Our target was an RloB-like protein from Polynucleobacter, possibly a single domain of it: MIKRIRYQRKTLLVMGEGDCEEAFLRHLRNIYCSDNEGVSVTIRNAQGGSPISIVTQVIRFTRLNNYDKKIVLLDTDLAWPAELKKTAKDHGILMLGSKPCLEGLLLSMLKMPASTSSKDCKRTLQSHTNADMTEWRHYESCFSREVVEKARVFLVELDKLLTHFEGR

We began with this minibinder of 73 residues: SAERLFRLGMRRLAEKGIPLPASLEGLLRYRAREAERADPAESARIEAMMRRVFRILLPDDPKFFALLDRFDQ

Structure prediction before any mutation:
Amino acid sequence: MIKRIRYQRKTLLVMGEGDCEEAFLRHLRNIYCSDNEGVSVTIRNAQGGSPISIVTQVIRFTRLNNYDKKIVLLDTDLAWPAELKKTAKDHGILMLGSKPCLEGLLLSMLKMPASTSSKDCKRTLQSHTNADMTEWRHYESCFSREVVEKARVFLVELDKLLTHFEGR
Amino acid sequence: SAERLFRLGMRRLAEKGIPLPASLEGLLRYRAREAERADPAESARIEAMMRRVFRILLPDDPKFFALLDRFDQ
Repeated sequence: MIKRIRYQRKTLLVMGEGDCEEAFLRHLRNIYCSDNEGVSVTIRNAQGGSPISIVTQVIRFTRLNNYDKKIVLLDTDLAWPAELKKTAKDHGILMLGSKPCLEGLLLSMLKMPASTSSKDCKRTLQSHTNADMTEWRHYESCFSREVVEKARVFLVELDKLLTHFEGR
Repeated sequence: SAERLFRLGMRRLAEKGIPLPASLEGLLRYRAREAERADPAESARIEAMMRRVFRILLPDDPKFFALLDRFDQ
């Protein structure tokens, strides 16, 4: 890899589980990341799989592509084995959880009740947004910058994610 | 079985000189052992996870995956 001589931006890799996570992360990148001075955020889509396989994808991908910070965004409705947490930590990978899934986190941002059932969360969110949430542009109406900024005050996992996008 | 997949995958990584972090190896070994005690549905899920993991770790090895497919018949 040819090394740049001048200024290099901080680099962040964020691996999302699937299409909705990728879309949400792209929406956040659009809000929080400047084109030329902020963190350079690379968003990858694991295309499903277990938490183990998703962390493995980050490890393999970053073997050839160095990043200053690395995040995996995972549903918490699946167990995270203690050894997985150790493996992620050994590779500098921050595991962030969406309870019970992304849709639950999104409902919480809207201050709506989030069921412990991922199926219920998906149904409720779809009914509320009435939009295809695999498309990142569809997040703006319900999840504007103002909504996201208010939500990060009480959602620790969201605040951690945004802090990384902001390079802080 | 997940145990067979684990052993074959580890052997192939060693043959190609591809290092695997000890913590990840331990995790895969633990899950392979769990699959031996699991019901068929859970064992199948662990096996599928194991296949995906080695597909990720050995992306340029179609001979290995052809071999795995034959053993799972």

The site was mostly helical. One stretch of the target supplied I52, S53, T56, Q57, I59, R60 and R63, another supplied E83, L84, K86, T87, D90 and H91, and S50 and P81 lay in loops. The binder faced it mainly with its second and third helices. Every structure and outcome you will meet here was computed, and none was measured.

## Mutant 1: R31Q

We started in the binder's second helix with R31Q, where the arginine rested against the target's I52. This mutation gave an improved predicted affinity and was carried forward. The glutamine touched the same isoleucine, so the contacts did not explain the gain, although a neutral side chain may have suited that hydrophobic neighbor better.

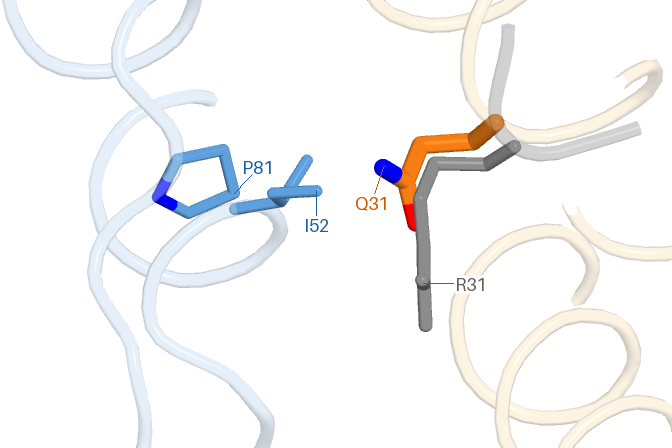
R31Q beside the target's I52 and P81, with the old side chain in gray, the new one in orange and target residues in blue. Only one of the repeated predictions is pictured each time, with dashes for its possible hydrogen bonds; some don't hold up in repeat predictions, and the text doesn't count them.

## Mutant 2: Y30W

Next door, Y30W replaced a tyrosine that had no lasting contact with the target. The best design so far was predicted to be much the better binder, and we kept it. The mutant could not be placed reliably on the target, which left no contacts to explain the loss.

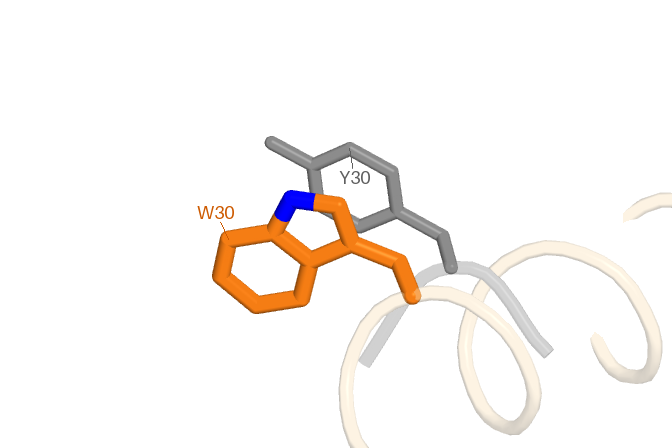
Y30W, with no target residue near enough to draw.

## Mutant 3: Q31H

Q31H exchanged the glutamine lying against the target's I52 for histidine. Binding was expected to fall sharply, so glutamine stayed. No trustworthy binding arrangement emerged. Perhaps a rigid ring fitted less easily here than the flexible chains of arginine and glutamine.

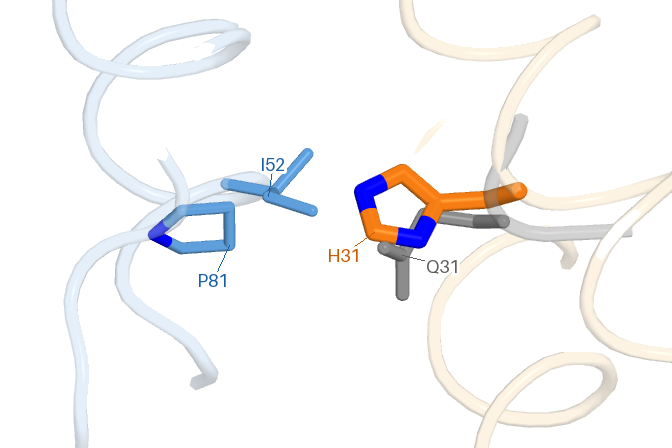
Q31H near the target's I52 and P81.

## Mutant 4: M49D

In the third helix, M49D changed a methionine that also leaned on the target's I52. The modelled result was a large improvement in binding, and this became the best design so far. The aspartate formed a hydrogen bond with the target's S50. Elsewhere, the binder's L24 reached the target's I59, L27 reached T87 and Y30 reached P81, while the binder's R52 lost its hydrogen bond to the backbone of the target's A46. A short acceptor suits a serine hydroxyl, and this anchor may have helped seat the whole binder.

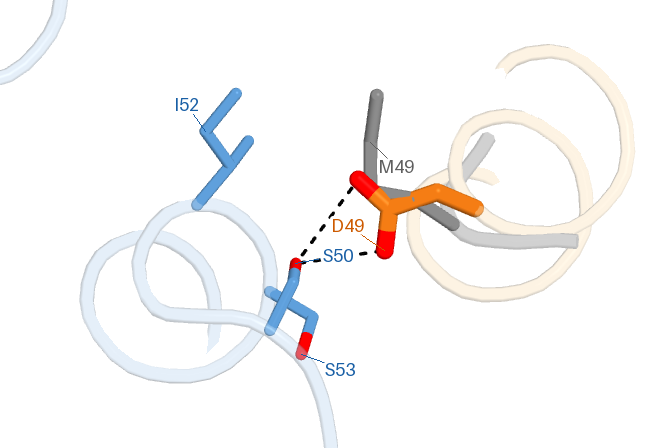
M49D with the target's S50, I52 and S53.

## Mutant 5: Y30E and D49K

Now consider Y30E with D49K. The tyrosine lay against the target's P81 and E83, and the aspartate held its S50. The pair was predicted to be a major setback and was dropped. The complex had no dependable structure. Glutamate may have been repelled by the target's E83, and lysine could not accept the serine's hydrogen bond, but we could not separate the two effects.

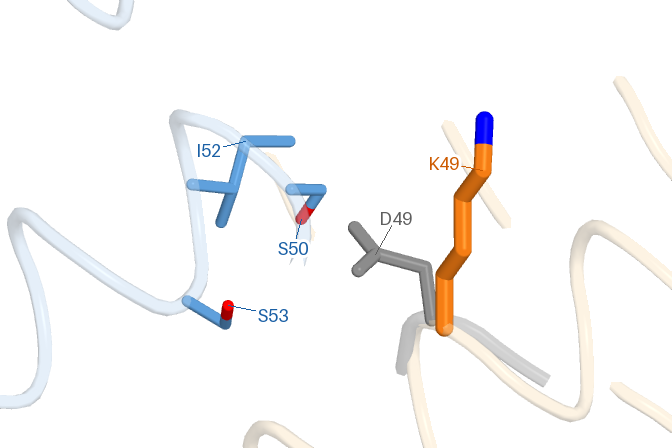
D49K with the target's S50, I52 and S53.

## Mutant 6: P59D

In the loop after the third helix, P59D replaced a proline that touched the target's R60. Predicted affinity was compromised, and the proline remained. The aspartate did form a salt bridge with R60, and the binder's R52 gained a hydrogen bond to the target's S53. However, L24 lost the target's T56 and Y30 lost its P81. In this setting, that packing may have been worth more than the new polar contacts.

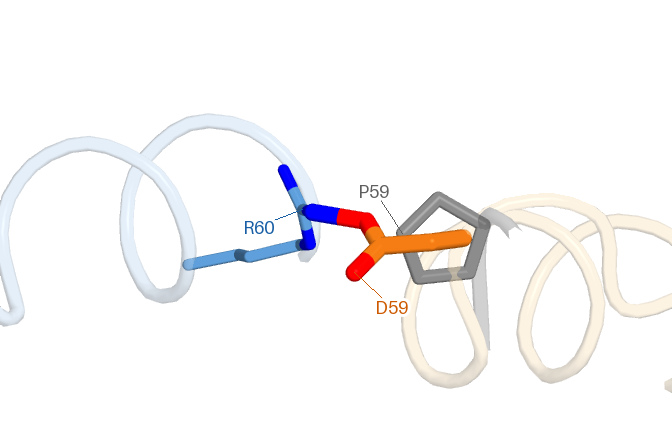
P59D beside the target's R60.

## Mutant 7: P21V, Y30N and I56L

Here P21V, Y30N and I56L came together. The loop proline touched the target's H91, and the tyrosine its P81 and E83. The isoleucine lay across the target's S53, T56, Q57 and R60, with a backbone hydrogen bond to R60. The best design so far was predicted to outperform this mutant by a wide margin, and it stayed.

Valine still touched H91, and asparagine hydrogen-bonded to E83 but no longer reached P81. Leucine kept only S53 and Q57, and the binder's V53 lost the target's T56. Thinner packing on both helices was a plausible cause.

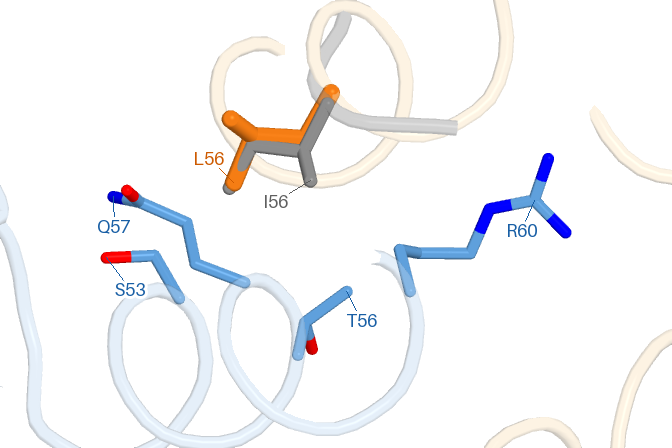
I56L with the target's S53, T56, Q57 and R60.

## Mutant 8: Y30W, R52N and P59D

This mutant combined Y30W, R52N and P59D. The tyrosine touched the target's P81 and E83, and the proline its R60. The arginine lay against the target's G49 and S53 and hydrogen-bonded to the backbone of Q47 and G48. Binding was expected to increase, and all three mutations were carried forward.

Tryptophan kept both contacts and added a hydrogen bond to E83, as its ring NH allows. Aspartate formed the salt bridge with R60, while asparagine only grazed S53. The binder's L24 and I56 both lost the target's T56, and I56 also lost its packing against R60. Notice that Y30W and P59D had each fared worse alone, Y30W before M49D was present. Their value apparently depended on context, and no single mutation could take the credit.

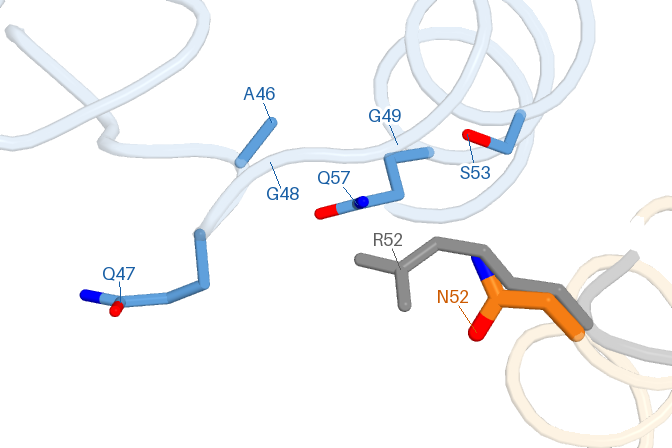
R52N among the target's A46, Q47, G48, G49, S53 and Q57.

## Mutant 9: P19E, S23A and I56M

Then came P19E, S23A and I56M. The loop proline touched the target's R63, and the serine hydrogen-bonded to its H91. The isoleucine met the target's S53 and Q57 and bonded to R60 through its backbone. The computed result was a large loss of binding, so none was kept.

Glutamate found no stable partner, despite the arginine nearby. Alanine, lacking a hydroxyl, gave up H91 and made a backbone hydrogen bond to the target's T87. Methionine traded S53 for packing against T56 and R60. The lost holds on R63 and H91 may have mattered, though no mutation was isolated.

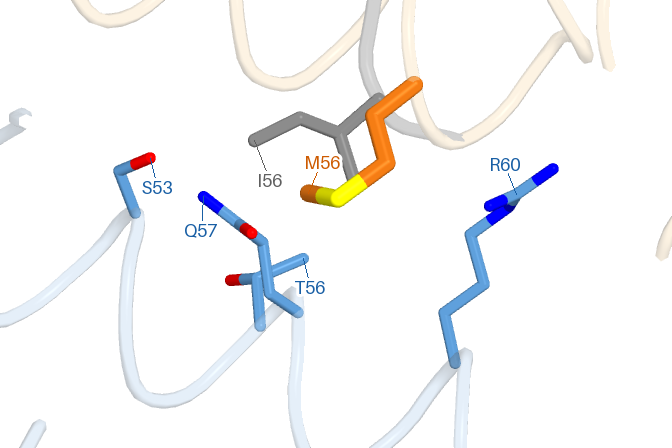
I56M with the target's S53, T56, Q57 and R60.

## Mutant 10: L27F

L27F enlarged a second-helix leucine nestled against the target's E83, L84 and T87. The prediction was a severe setback, and leucine stayed. Phenylalanine reached the target's I52 but lost T87, and the binder's V53 shifted from the target's S53 to I52. Despite some new contacts elsewhere, the ring was probably too bulky to leave the helices comfortably seated.

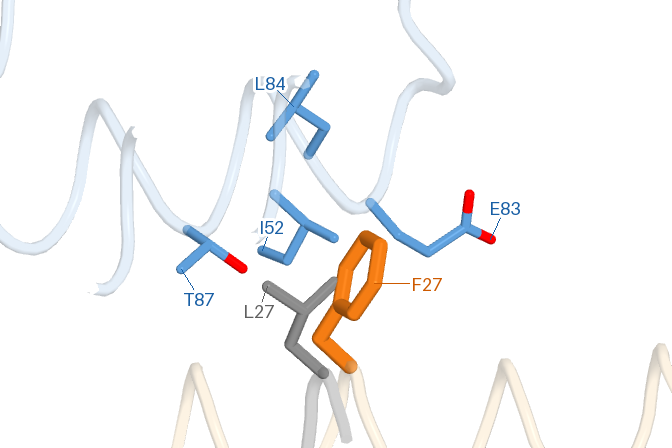
L27F with the target's I52, E83, L84 and T87.

## Mutant 11: W30Y and I56L

We next paired W30Y with I56L. The tryptophan held the target's P81 and E83, and the isoleucine its S53, Q57 and R60. Predicted affinity was badly compromised, and the pair was set aside. Leucine preserved the isoleucine's contacts, but tyrosine lost P81 and the hydrogen bond to E83. The binder's D49 also let go of the target's S50. Losing these anchors could explain the drop, whichever mutation caused it.

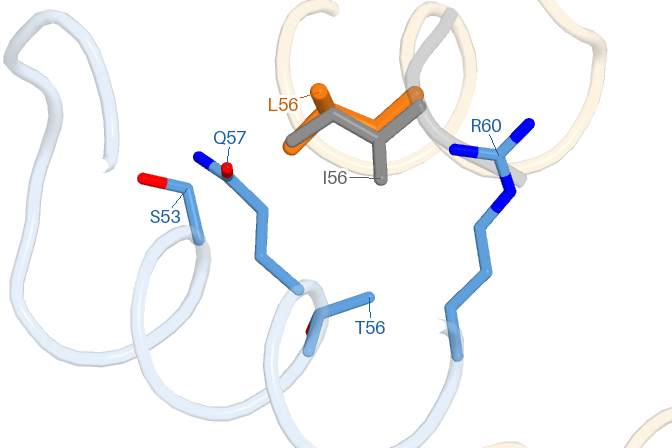
I56L with the target's S53, T56, Q57 and R60.

## Mutant 12: L24M, W30Y and I56L

W30Y and I56L returned with L24M, which changed a second-helix leucine resting on the target's I59. The best design so far was predicted to bind far better and was retained. Methionine touched the target's T87 instead of I59, tyrosine had no consistent partner, and the new leucine traded S53 for T56. The binder's S23 lost the target's H91, and L27 lost T87, suggesting that the second helix had shifted.

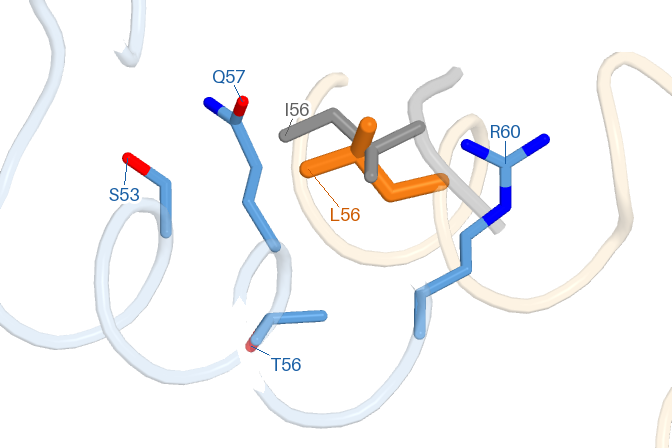
I56L beside the target's S53, T56, Q57 and R60.

## Mutant 13: A22P

A22P changed an alanine at the start of the second helix that made no regular contact with the target. Binding was expected to stay about level, and alanine was kept. The proline also stayed clear of the target, and a helix's first turn often tolerates proline, which probably explained the lack of effect.

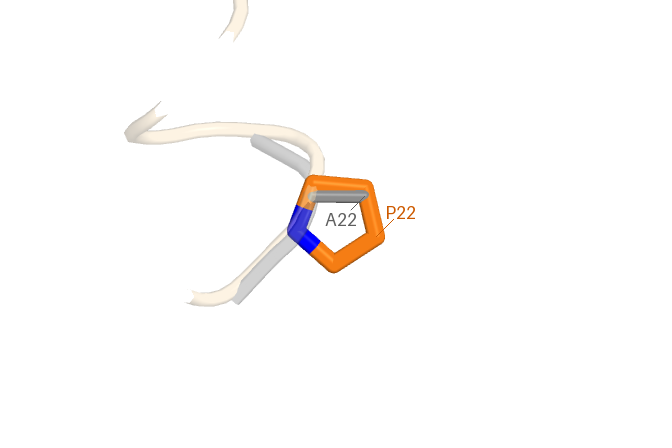
A22P, with no target residue close enough to show.

## Mutant 14: I18V and P21S

I18V and P21S both fell in the loop before the second helix. The isoleucine had no persistent target contact, and the proline touched the target's H91. The modelled result was an improvement in binding, and both were carried forward.

Valine just brushed the target's R63, while the new serine took over the hydrogen bond to H91 from the binder's S23. In turn, S23 hydrogen-bonded to the target's D90 and, through its backbone, to T87. This richer network plausibly outweighed the loss of the backbone bond from the binder's I56 to the target's R60, though neither mutation was tested alone.

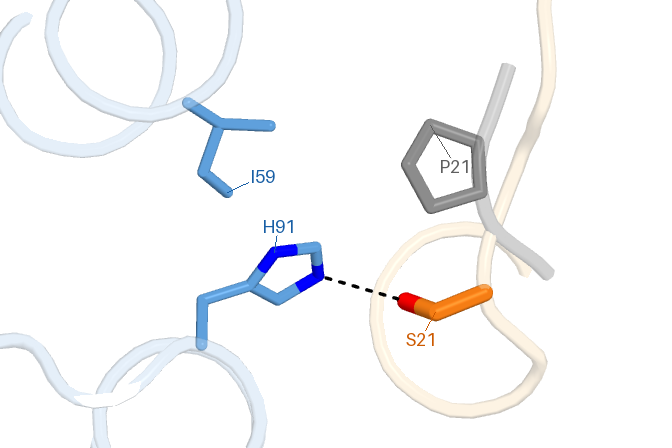
P21S with the target's I59 and H91.

## Mutant 15: I56T and L57F

I56T and L57F altered neighbors in the third helix. The isoleucine covered the target's S53, T56, Q57 and R60, and the leucine touched its T56. The pair was predicted to be a large setback and was discarded. The new threonine kept only R60, regaining the backbone bond, while phenylalanine moved to the target's I59, R60 and R63. The binder's P19 lost the target's R63, and V53 lost S53. A smaller residue beside a larger one may have unsettled the helix's fit.

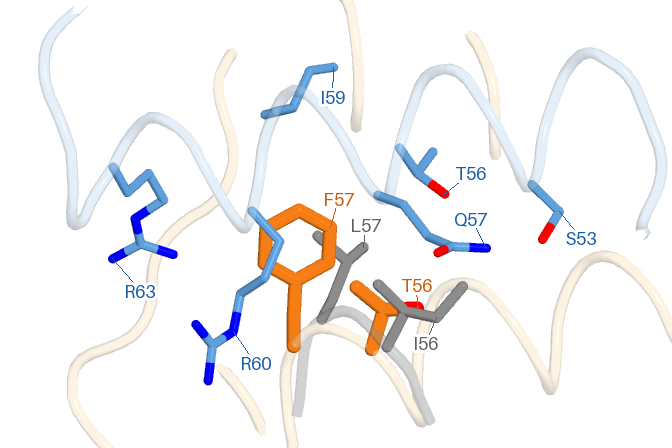
I56T and L57F with the target's S53, T56, Q57, I59, R60 and R63.

## What the target asked of a binder

The best design overall was mutant 14, carrying I18V, P21S, Y30W, R31Q, M49D, R52N and P59D. Its interface was modelled with confidence, and it was predicted to bind far better than the starting design.

Here is its sequence: SAERLFRLGMRRLAEKGVPLSASLEGLLRWQAREAERADPAESARIEADMRNVFRILLDDDPKFFALLDRFDQ

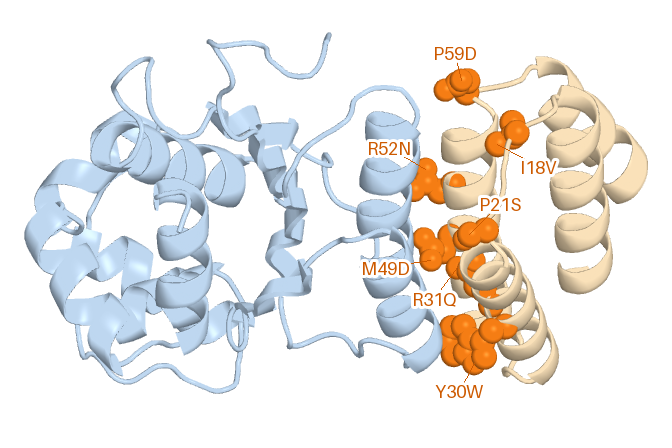
The final complex, with the target in pale blue, the binder in pale orange and side chains that differ from the start as orange spheres.

So what should you take away? The predictions favored an aliphatic center, with the binder's L24, L27, V53, I56 and L57 covering the target's I52, S53, T56, I59, L84 and T87. Around it they favored well-matched polar residues, above all aspartate at binder position 49 for the target's S50. Glutamine at 31 suited the target's I52, serines at 21 and 23 served its H91, T87 and D90, and P19 rested on its R63. Tryptophan at 30, facing the target's P81 and E83, and aspartate at 59, facing its R60, were favored only when introduced together with R52N.

The predictions argued against phenylalanine at binder position 27, histidine at 31, and glutamate at 30 combined with lysine at 49. Every mutant that replaced the binder's I56 also fared much worse, though always with other mutations present. Above all, they favored new hydrogen bonds and salt bridges that left most of the central packing in place.